Client: The target is a Sel1 repeat family protein from Bacteroidota: MTLDQFNQSLTQAQPPADVHPVLQALWYDANGNWAHAHEIAQSQEGNQPYDHLHAYLHRKEGDRFNANYWYRRAGATFFNGSLDEEWKQLVQNYCRG

The starting antibody Fv, numbered sequentially along each chain: VH: EVKLQESGPGLVAPSQSLSITCTVSGFSLTKYPVNWVRQPPGKGLEWLGMIYRGGGTYYNSALKSRLSISKDNSKSQVFLKMNSLQTDDTARYYCARDELINGRRYIAYWGQGTSVTVSS VL: DIELTQSPASLAVSLGQRATISCRASKSDDLMIFSLLFWYQQKPGQPPKLLIYLTSNRASGVPDRFWGSGSGTDFTLNIHPVEEEDAATYYCQHQFLEISTFGAGTKLEIK

Co-folded model of the target and the binder:
Amino acid sequence: MTLDQFNQSLTQAQPPADVHPVLQALWYDANGNWAHAHEIAQSQEGNQPYDHLHAYLHRKEGDRFNANYWYRRAGATFFNGSLDEEWKQLVQNYCRG
Amino acid sequence: EVKLQESGPGLVAPSQSLSITCTVSGFSLTKYPVNWVRQPPGKGLEWLGMIYRGGGTYYNSALKSRLSISKDNSKSQVFLKMNSLQTDDTARYYCARDELINGRRYIAYWGQGTSVTVSS
Amino acid sequence: DIELTQSPASLAVSLGQRATISCRASKSDDLMIFSLLFWYQQKPGQPPKLLIYLTSNRASGVPDRFWGSGSGTDFTLNIHPVEEEDAATYYCQHQFLEISTFGAGTKLEIK
């Protein structure tokens, strides 16, 4: 799935079914459904992509303590940029490979 | 029943600061974000910013340097502060809670708003 | 940065006729999610009410005479047939992640 196809999917009733679950979570996040995105992040704690998503979601809500915990678990540094910059980076990781 | 009630000063002099309190009931601020929106007399809606359940704040970029949103979860209160008021900041100020429609966030529950006039 | 330009600023429409309200989104970068567009109705003395979400989906209880459409950066709200109770101001709104933007509004009057 290309980035353009994913962006076009944001107005559909459901996320794309045949993509990585982290990309599905980013679909929910873009639509303002933080709770569902967070459920996906929690579904595989210890899996690096899910832990990075988990960190991003806590940074987004303002829970800096938990965000820092999950960035460390993911082996990533605390993101230094806007939320839309991090969202775009995470989406691109699963659209082009 | 979800309710939001704004309370503000009514009249403020130019160059002073505005403080508005939104008191909420029927839901927890630990579970729902709250938005601030204003409407100048006879004009359109302007989104000011929002505060997330965990306390993260986000602002209209044109106004960001003058705005501060905070909350006290235990008192069920959200606060808007705006500095350096000018006469064109005269407006009705609303707080409003998000809701989901088919998994998509929109601004659903609005207070009645509080009028603020900026005049010397 | 998304800016929304609504037109016209006001219009007067006879009962039973069609009202068409336009909203144009500015293009500021490669983030091409303009279709995350909402329409709100605000009647005098009331807070805004959701009519349309995600360009073309009607909110619960909204009559079929309201419909939205759009492609690229150009979006419309249509009302046909216009009824007396439709006298209101209509706002488009774009919301992506945490940031929201409203259009300036279009006032609909019944003549």

Consultant: All structures and binding outcomes here are computed predictions, with no affinity measurements behind them.

Client: What does VH Arg53→Pro/Gly54→Arg do in CDR-H2?

Consultant: It is predicted to bind better and becomes the parent. Position 53 gives up its packing on target Trp34. Gly54 offered a backbone hydrogen bond to target Glu61, whereas Arg54 lies against Glu61 and forms a salt bridge with target Asp63. A positive charge plausibly suits this acidic loop, though the proline may contribute too.

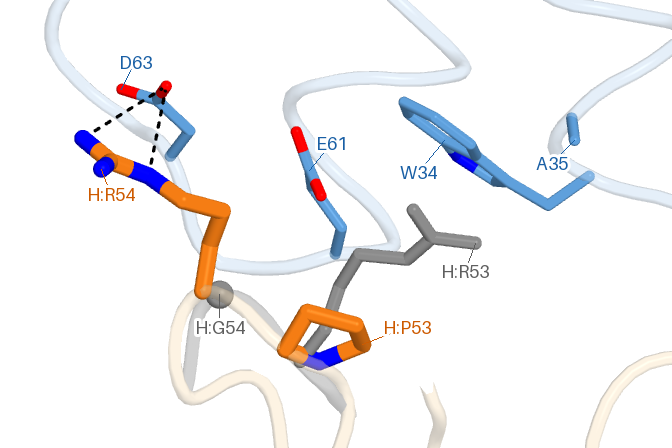
VH Arg53→Pro/Gly54→Arg near target Trp34, Glu61 and Asp63, with old side chains gray, new ones orange and target residues blue. In every panel, a dashed line is a polar contact in that particular model; the description keeps to bonds found in a majority of the models.

Client: What about VH Arg54→Leu/Gly55→Asp with VL Ser35→Asn/Phe96→Trp?

Consultant: This is predicted to bind far worse, and no reliable docking emerges. Leucine cannot keep the salt bridge to target Asp63, and Asp55 would bring negative charge toward target Glu61. Either could hurt, as could the larger ring where VL Phe96 meets target Ala30 and Trp87.

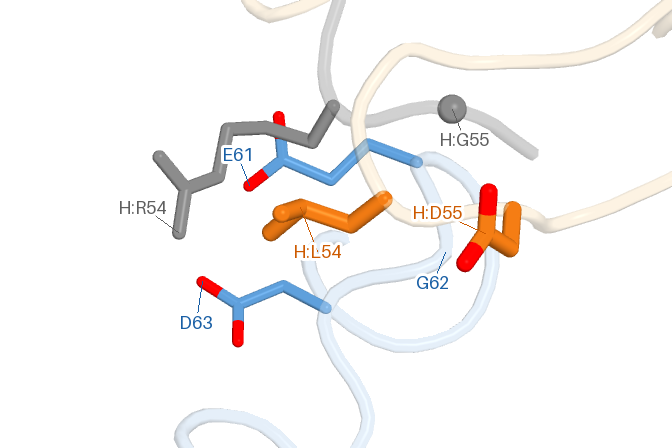
VH Arg54→Leu/Gly55→Asp beside target Glu61, Gly62 and Asp63.

Client: And VH Tyr58→Thr/Arg104→Lys with VL Ile33→Thr/Leu54→Val?

Consultant: The variant is predicted to bind worse. VH Tyr58 hydrogen-bonds to the backbone of target Lys60 and rests on target Leu83, but the short threonine loses both. In CDR-H3, Lys104 keeps arginine's hydrogen bonds to target Leu10, Gln12 and Asn31, yet no longer lies against target Trp27. These losses probably outweigh VL Thr33's new contact with Leu10, while VL Val54 simply keeps touching target Thr11.

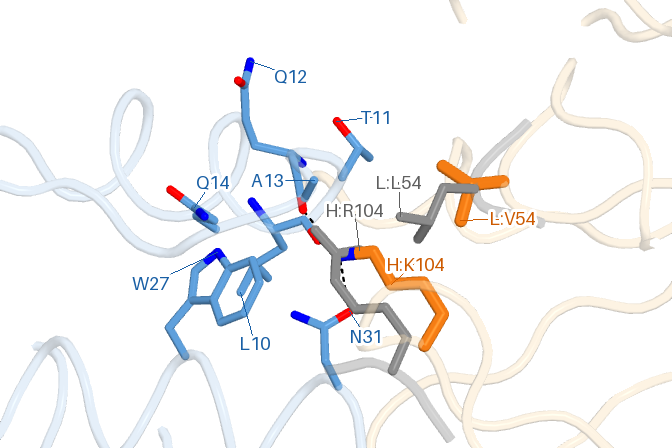
VH Arg104→Lys and VL Leu54→Val with target Leu10, Thr11, Gln12, Trp27 and Asn31.

Client: How does VL Ser35→Pro/Leu97→His fare?

Consultant: It is predicted to stabilize the complex, so it is the new parent. In CDR-L3, Leu97 packed against target Asp29, Asp84 and Trp87. Histidine leaves Asp84 but adds hydrogen bonds to target Asp29, Ala30 and Lys60, which may suit this partly charged surface. Pro35, like serine, only grazes target Thr11, although it could stiffen CDR-L1.

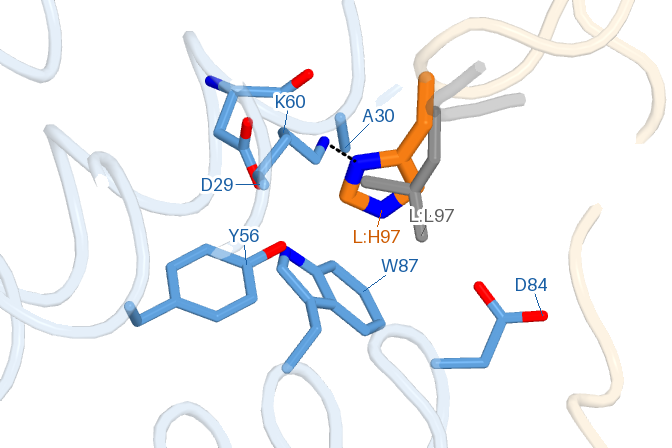
VL Leu97→His among target Asp29, Ala30, Lys60, Asp84 and Trp87.

Client: What happens with VH Tyr58→Arg/Leu100→Arg and VL Asp30→Phe/Glu98→Gln?

Consultant: Binding is predicted to be much worse, with no dependable pose. Neutral glutamine cannot preserve VL Glu98's salt bridge to target Lys60, and VH Arg58 would put another positive charge near that lysine. The other substitutions alter residues touching target Asn33 and Lys88, so the cause remains uncertain.

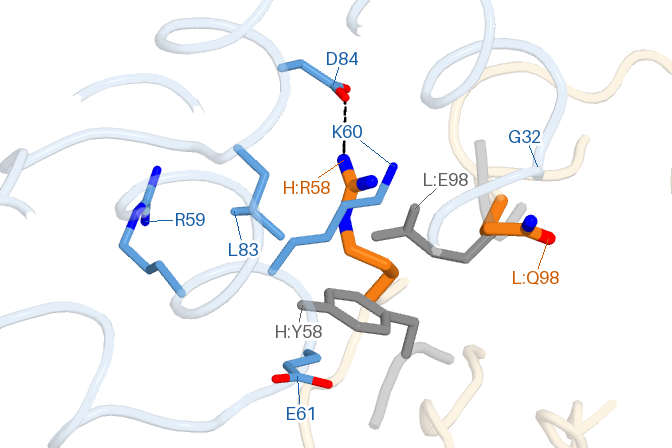
VH Tyr58→Arg and VL Glu98→Gln around target Lys60, Glu61 and Leu83.

Client: Take VH Gly56→Val/Tyr58→His/Leu100→Tyr with VL Phe96→Ser.

Consultant: That is predicted to destabilize the complex severely, leaving its arrangement uncertain. VH Gly56 bonds backbone to backbone with target Glu61, an approach that branched valine might obstruct. VH His58 may not reach the backbone of target Lys60, and VL Ser96 removes a ring from target Ala30 and Trp87.

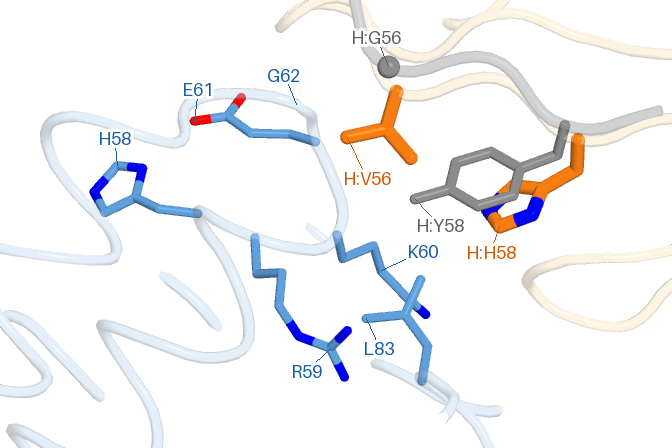
VH Gly56→Val/Tyr58→His, overlaid on the parent's pose, near target Lys60, Glu61 and Leu83.

Client: What of VL Phe34→Tyr/His97→Trp?

Consultant: The pair is predicted to bind far worse. Tyr34 adds a hydrogen bond to target Gln8, where phenylalanine only packed. Trp97 still sits against target Asp29, Ala30 and Trp87 but loses histidine's hydrogen bonds to Asp29 and Lys60. Since leucine also lacked those, tryptophan's bulk may be part of the trouble.

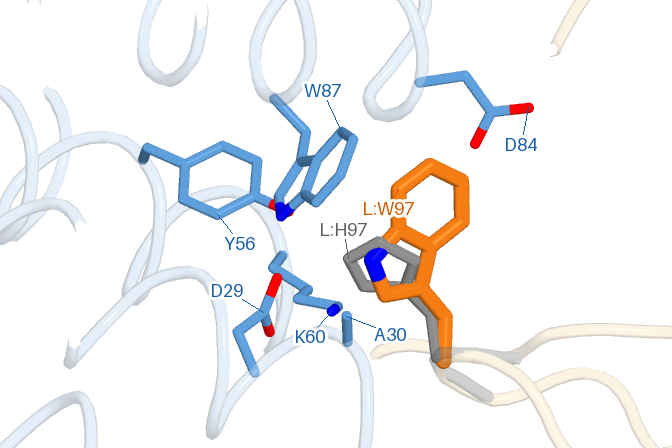
VL His97→Trp with target Asp29, Ala30, Lys60 and Trp87.

Client: And VH Tyr58→Arg/Leu100→Tyr?

Consultant: It is predicted to bind about as well as the parent, which stays. Arg58 keeps the contact with target Leu83 but exchanges the hydrogen bond to target Lys60 for a nearby like charge. Tyr100 touches target Asn33 as leucine did. This tolerance suggests that neither substitution alone explains the earlier lost poses.

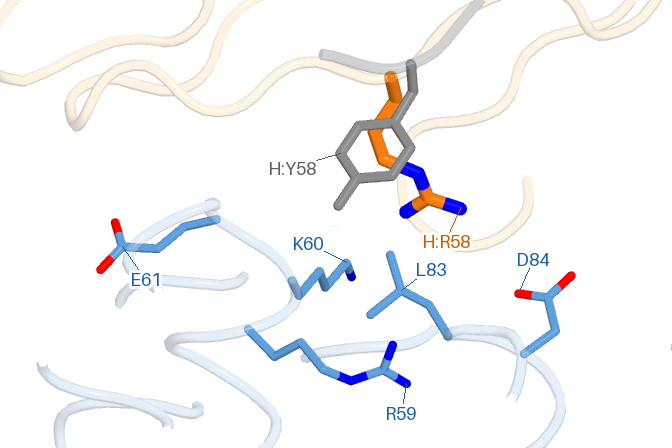
VH Tyr58→Arg beside target Lys60 and Leu83.

Client: How about VH Gly56→Arg/Gly103→Ser with VL Phe96→Met/Glu98→Ile?

Consultant: Here the complex is predicted to be strongly destabilized, and the binder finds no convincing position. Both glycines made backbone hydrogen bonds, to target Glu61 and Asn33 respectively, which added side chains could disturb. Methionine replaces the ring against target Trp87, and isoleucine cannot pair with target Lys60. Their separate effects are unknown.

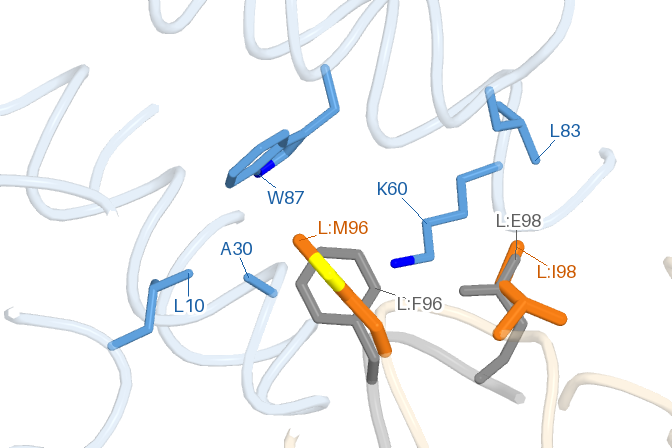
VL Phe96→Met/Glu98→Ile near target Ala30, Lys60 and Trp87.

Client: What follows from VH Lys31→Ser/Ala108→Gly with VL Phe96→Lys/His97→Leu?

Consultant: This variant is predicted to bind better and takes over as parent. Lys96 trades packing on target Ala30 and Trp87 for a salt bridge to target Asp84, while VL Phe34 picks up Trp87. The restored Leu97 gives up histidine's hydrogen bonds and spreads across target Asp29, Ala30, Leu83, Asp84 and Trp87. Charge pairing beside nonpolar packing may explain the gain. Neither VH position holds a steady contact, before or after.

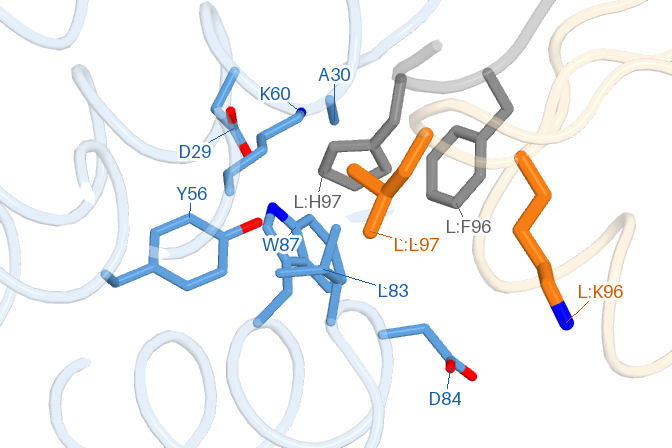
VL Phe96→Lys/His97→Leu among target Asp29, Ala30, Leu83, Asp84 and Trp87.

Client: Consider VH Tyr52→His/Gly55→Arg with VL Leu97→Thr/Glu98→Leu.

Consultant: It is predicted to bind much worse, without a trustworthy pose. In the parent, VH Tyr52 lies on target Lys60 and Glu61, VH Gly55 bonds to Glu61's backbone, and VL Leu97 and Glu98 both touch target Leu83. Disturbing CDR-H2 and CDR-L3 together may remove too much support.

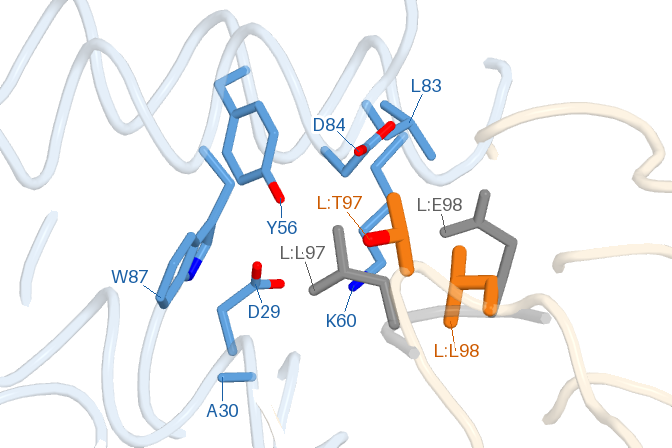
VL Leu97→Thr/Glu98→Leu, superimposed on the parent's pose, near target Leu83, Asp84 and Trp87.

Client: And VH Tyr52→Phe/Arg54→Pro with VL Ile33→Thr/Leu97→Arg?

Consultant: The complex is predicted to be greatly destabilized, and its geometry is unresolved. VH Pro54 cannot form the salt bridge to target Asp63 and may bend the loop. VL Arg97 might favor the nearby target aspartates, but could fit poorly against Leu83 and Trp87. The other substitutions cannot be cleared either.

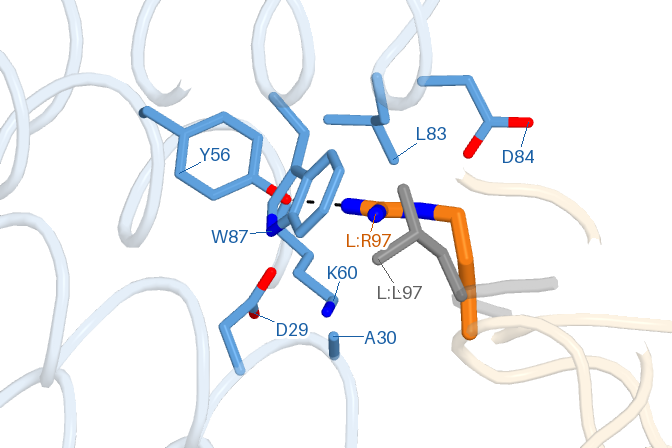
VL Leu97→Arg with target Asp29, Leu83, Asp84 and Trp87.

Client: What does VH Arg54→Gly do with VL Met32→Leu/Pro35→Ser/Leu36→Met?

Consultant: Together they are predicted to bind far worse. VH Gly54 merely brushes target Glu61 through Asp63, and the salt bridge is gone. VL Ser35 loses proline's packing on target Leu10 and Thr11. These reversions are plausible causes, since VL Leu32 remains peripheral and VL Met36 keeps Leu10 while adding target Asn31.

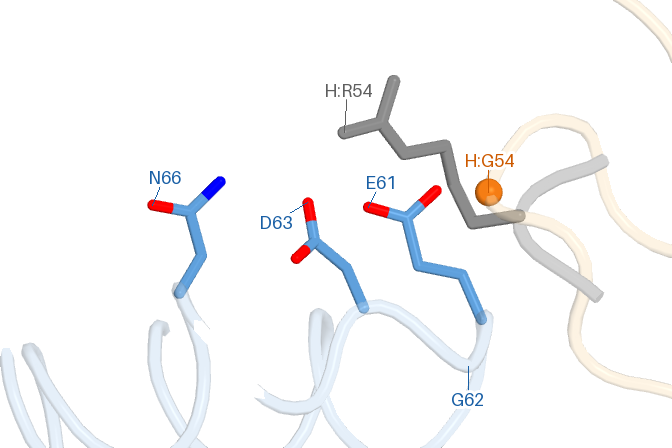
VH Arg54→Gly beside target Glu61, Gly62 and Asp63.

Client: What about VH Ile101→Val with VL Leu36→Met?

Consultant: Predicted binding is much worse. Neither residue at VH 101 touches the target consistently, and VL Met36 retains leucine's contact with target Leu10 while reaching target Ala30. The contacts do not explain the drop.

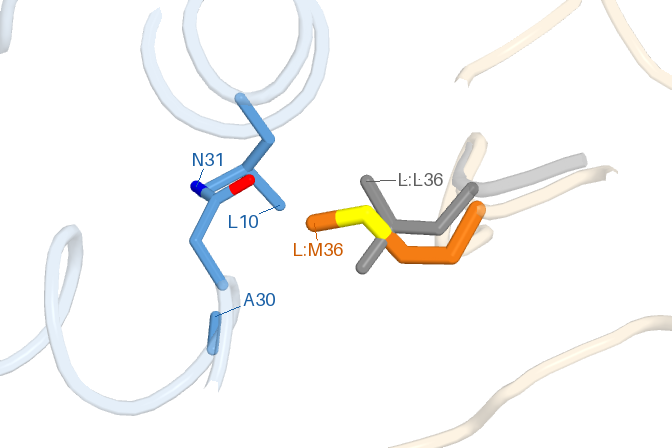
VL Leu36→Met near target Leu10, Ala30 and Asn31.

Client: How does VH Gly56→Phe/Gly103→Asn turn out?

Consultant: It is predicted to destabilize the complex sharply, with no credible docking. Gly103 only skims target Asn31 and Asn33, but Gly56 hydrogen-bonds to the backbone of target Glu61. Valine, arginine and phenylalanine at 56 have all accompanied lost poses, suggesting little room there, though none appears alone.

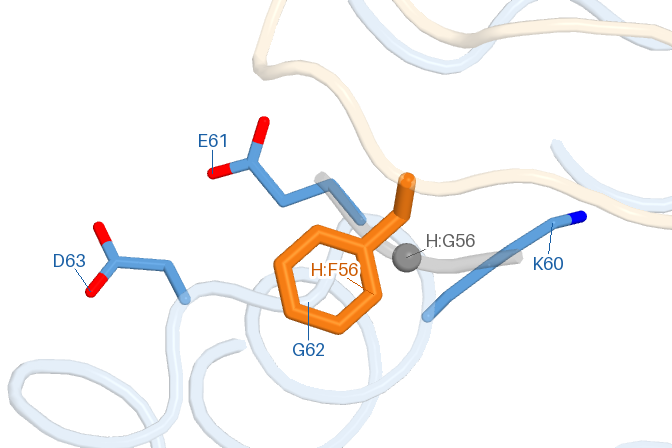
VH Gly56→Phe next to target Lys60, Glu61 and Gly62.

Client: And VL Leu31→Phe/Leu36→Met/Ile99→Thr/Ser100→Thr?

Consultant: This one is predicted to bind better and becomes the parent. Met36 touches target Leu10 as leucine did, and the other substituted positions stay clear of the target. Nearby, VL Leu97 gains a backbone hydrogen bond to target Asp84, and VL Glu98 reaches target Ser82 and bonds to Leu83's backbone. However, VL Lys96 loses its salt bridge and VL Pro35 leaves Leu10. The threonines may reshape CDR-L3. Met36 also occurs in much poorer variants, so it cannot simply be credited.

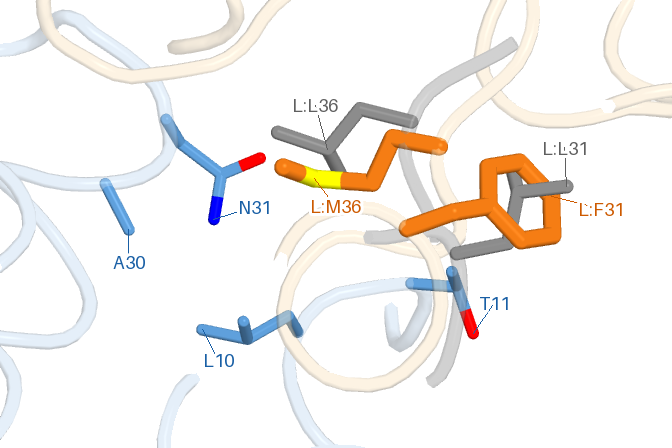
VL Leu31→Phe/Leu36→Met with target Leu10, Thr11, Ala30 and Asn31.

Client: Which design is best overall?

Consultant: That last variant, which is predicted to bind far better than the start and has a confidently modelled interface: VH: EVKLQESGPGLVAPSQSLSITCTVSGFSLTSYPVNWVRQPPGKGLEWLGMIYPRGGTYYNSALKSRLSISKDNSKSQVFLKMNSLQTDDTARYYCARDELINGRRYIGYWGQGTSVTVSS VL: DIELTQSPASLAVSLGQRATISCRASKSDDFMIFPMLFWYQQKPGQPPKLLIYLTSNRASGVPDRFWGSGSGTDFTLNIHPVEEEDAATYYCQHQKLETTTFGAGTKLEIK

It carries VH Lys31→Ser/Arg53→Pro/Gly54→Arg/Ala108→Gly and VL Leu31→Phe/Ser35→Pro/Leu36→Met/Phe96→Lys/Ile99→Thr/Ser100→Thr.

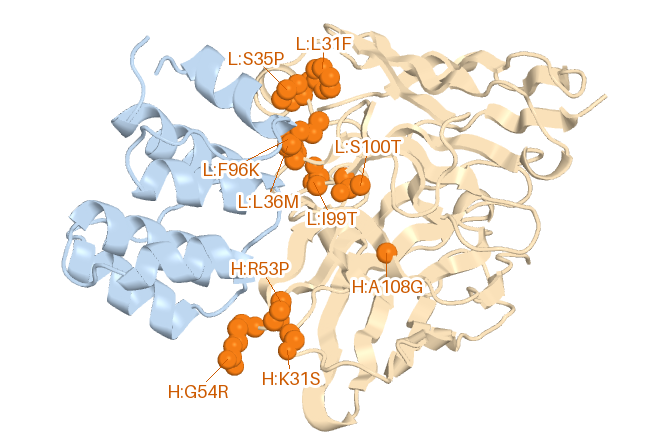
The whole final complex, with the target pale blue, the binder pale orange and side chains that differ from the start as orange spheres.

Client: So what does this target want from a binder?

Consultant: Along target Lys60 to Asp63, the predictions favor VH Tyr52 for packing, Arg54 against the acidic residues, and glycines at 55 and 56 for close backbone hydrogen bonds. VH 58 seems to need enough length to reach target Leu83, as tyrosine and arginine do. VH Arg104 bonds to the target backbone around Gln12 and packs on Trp27, while VH Arg105 holds the backbone of target Asn31.

In VL, they favor nonpolar residues at 33, 34 and 36 over target Leu10, Trp87 and their neighbors. Lys96 sits by target Asp84, a medium-sized residue such as leucine or histidine at 97 meets Asp29 and Trp87, and Glu98 lies along Ser82 and Leu83.

They argue against replacing VH Arg54, enlarging VH Gly55 or Gly56, shortening VH Tyr58, or putting tryptophan or arginine at VL 97. Because substitutions always come in groups here, each of these preferences is an inference.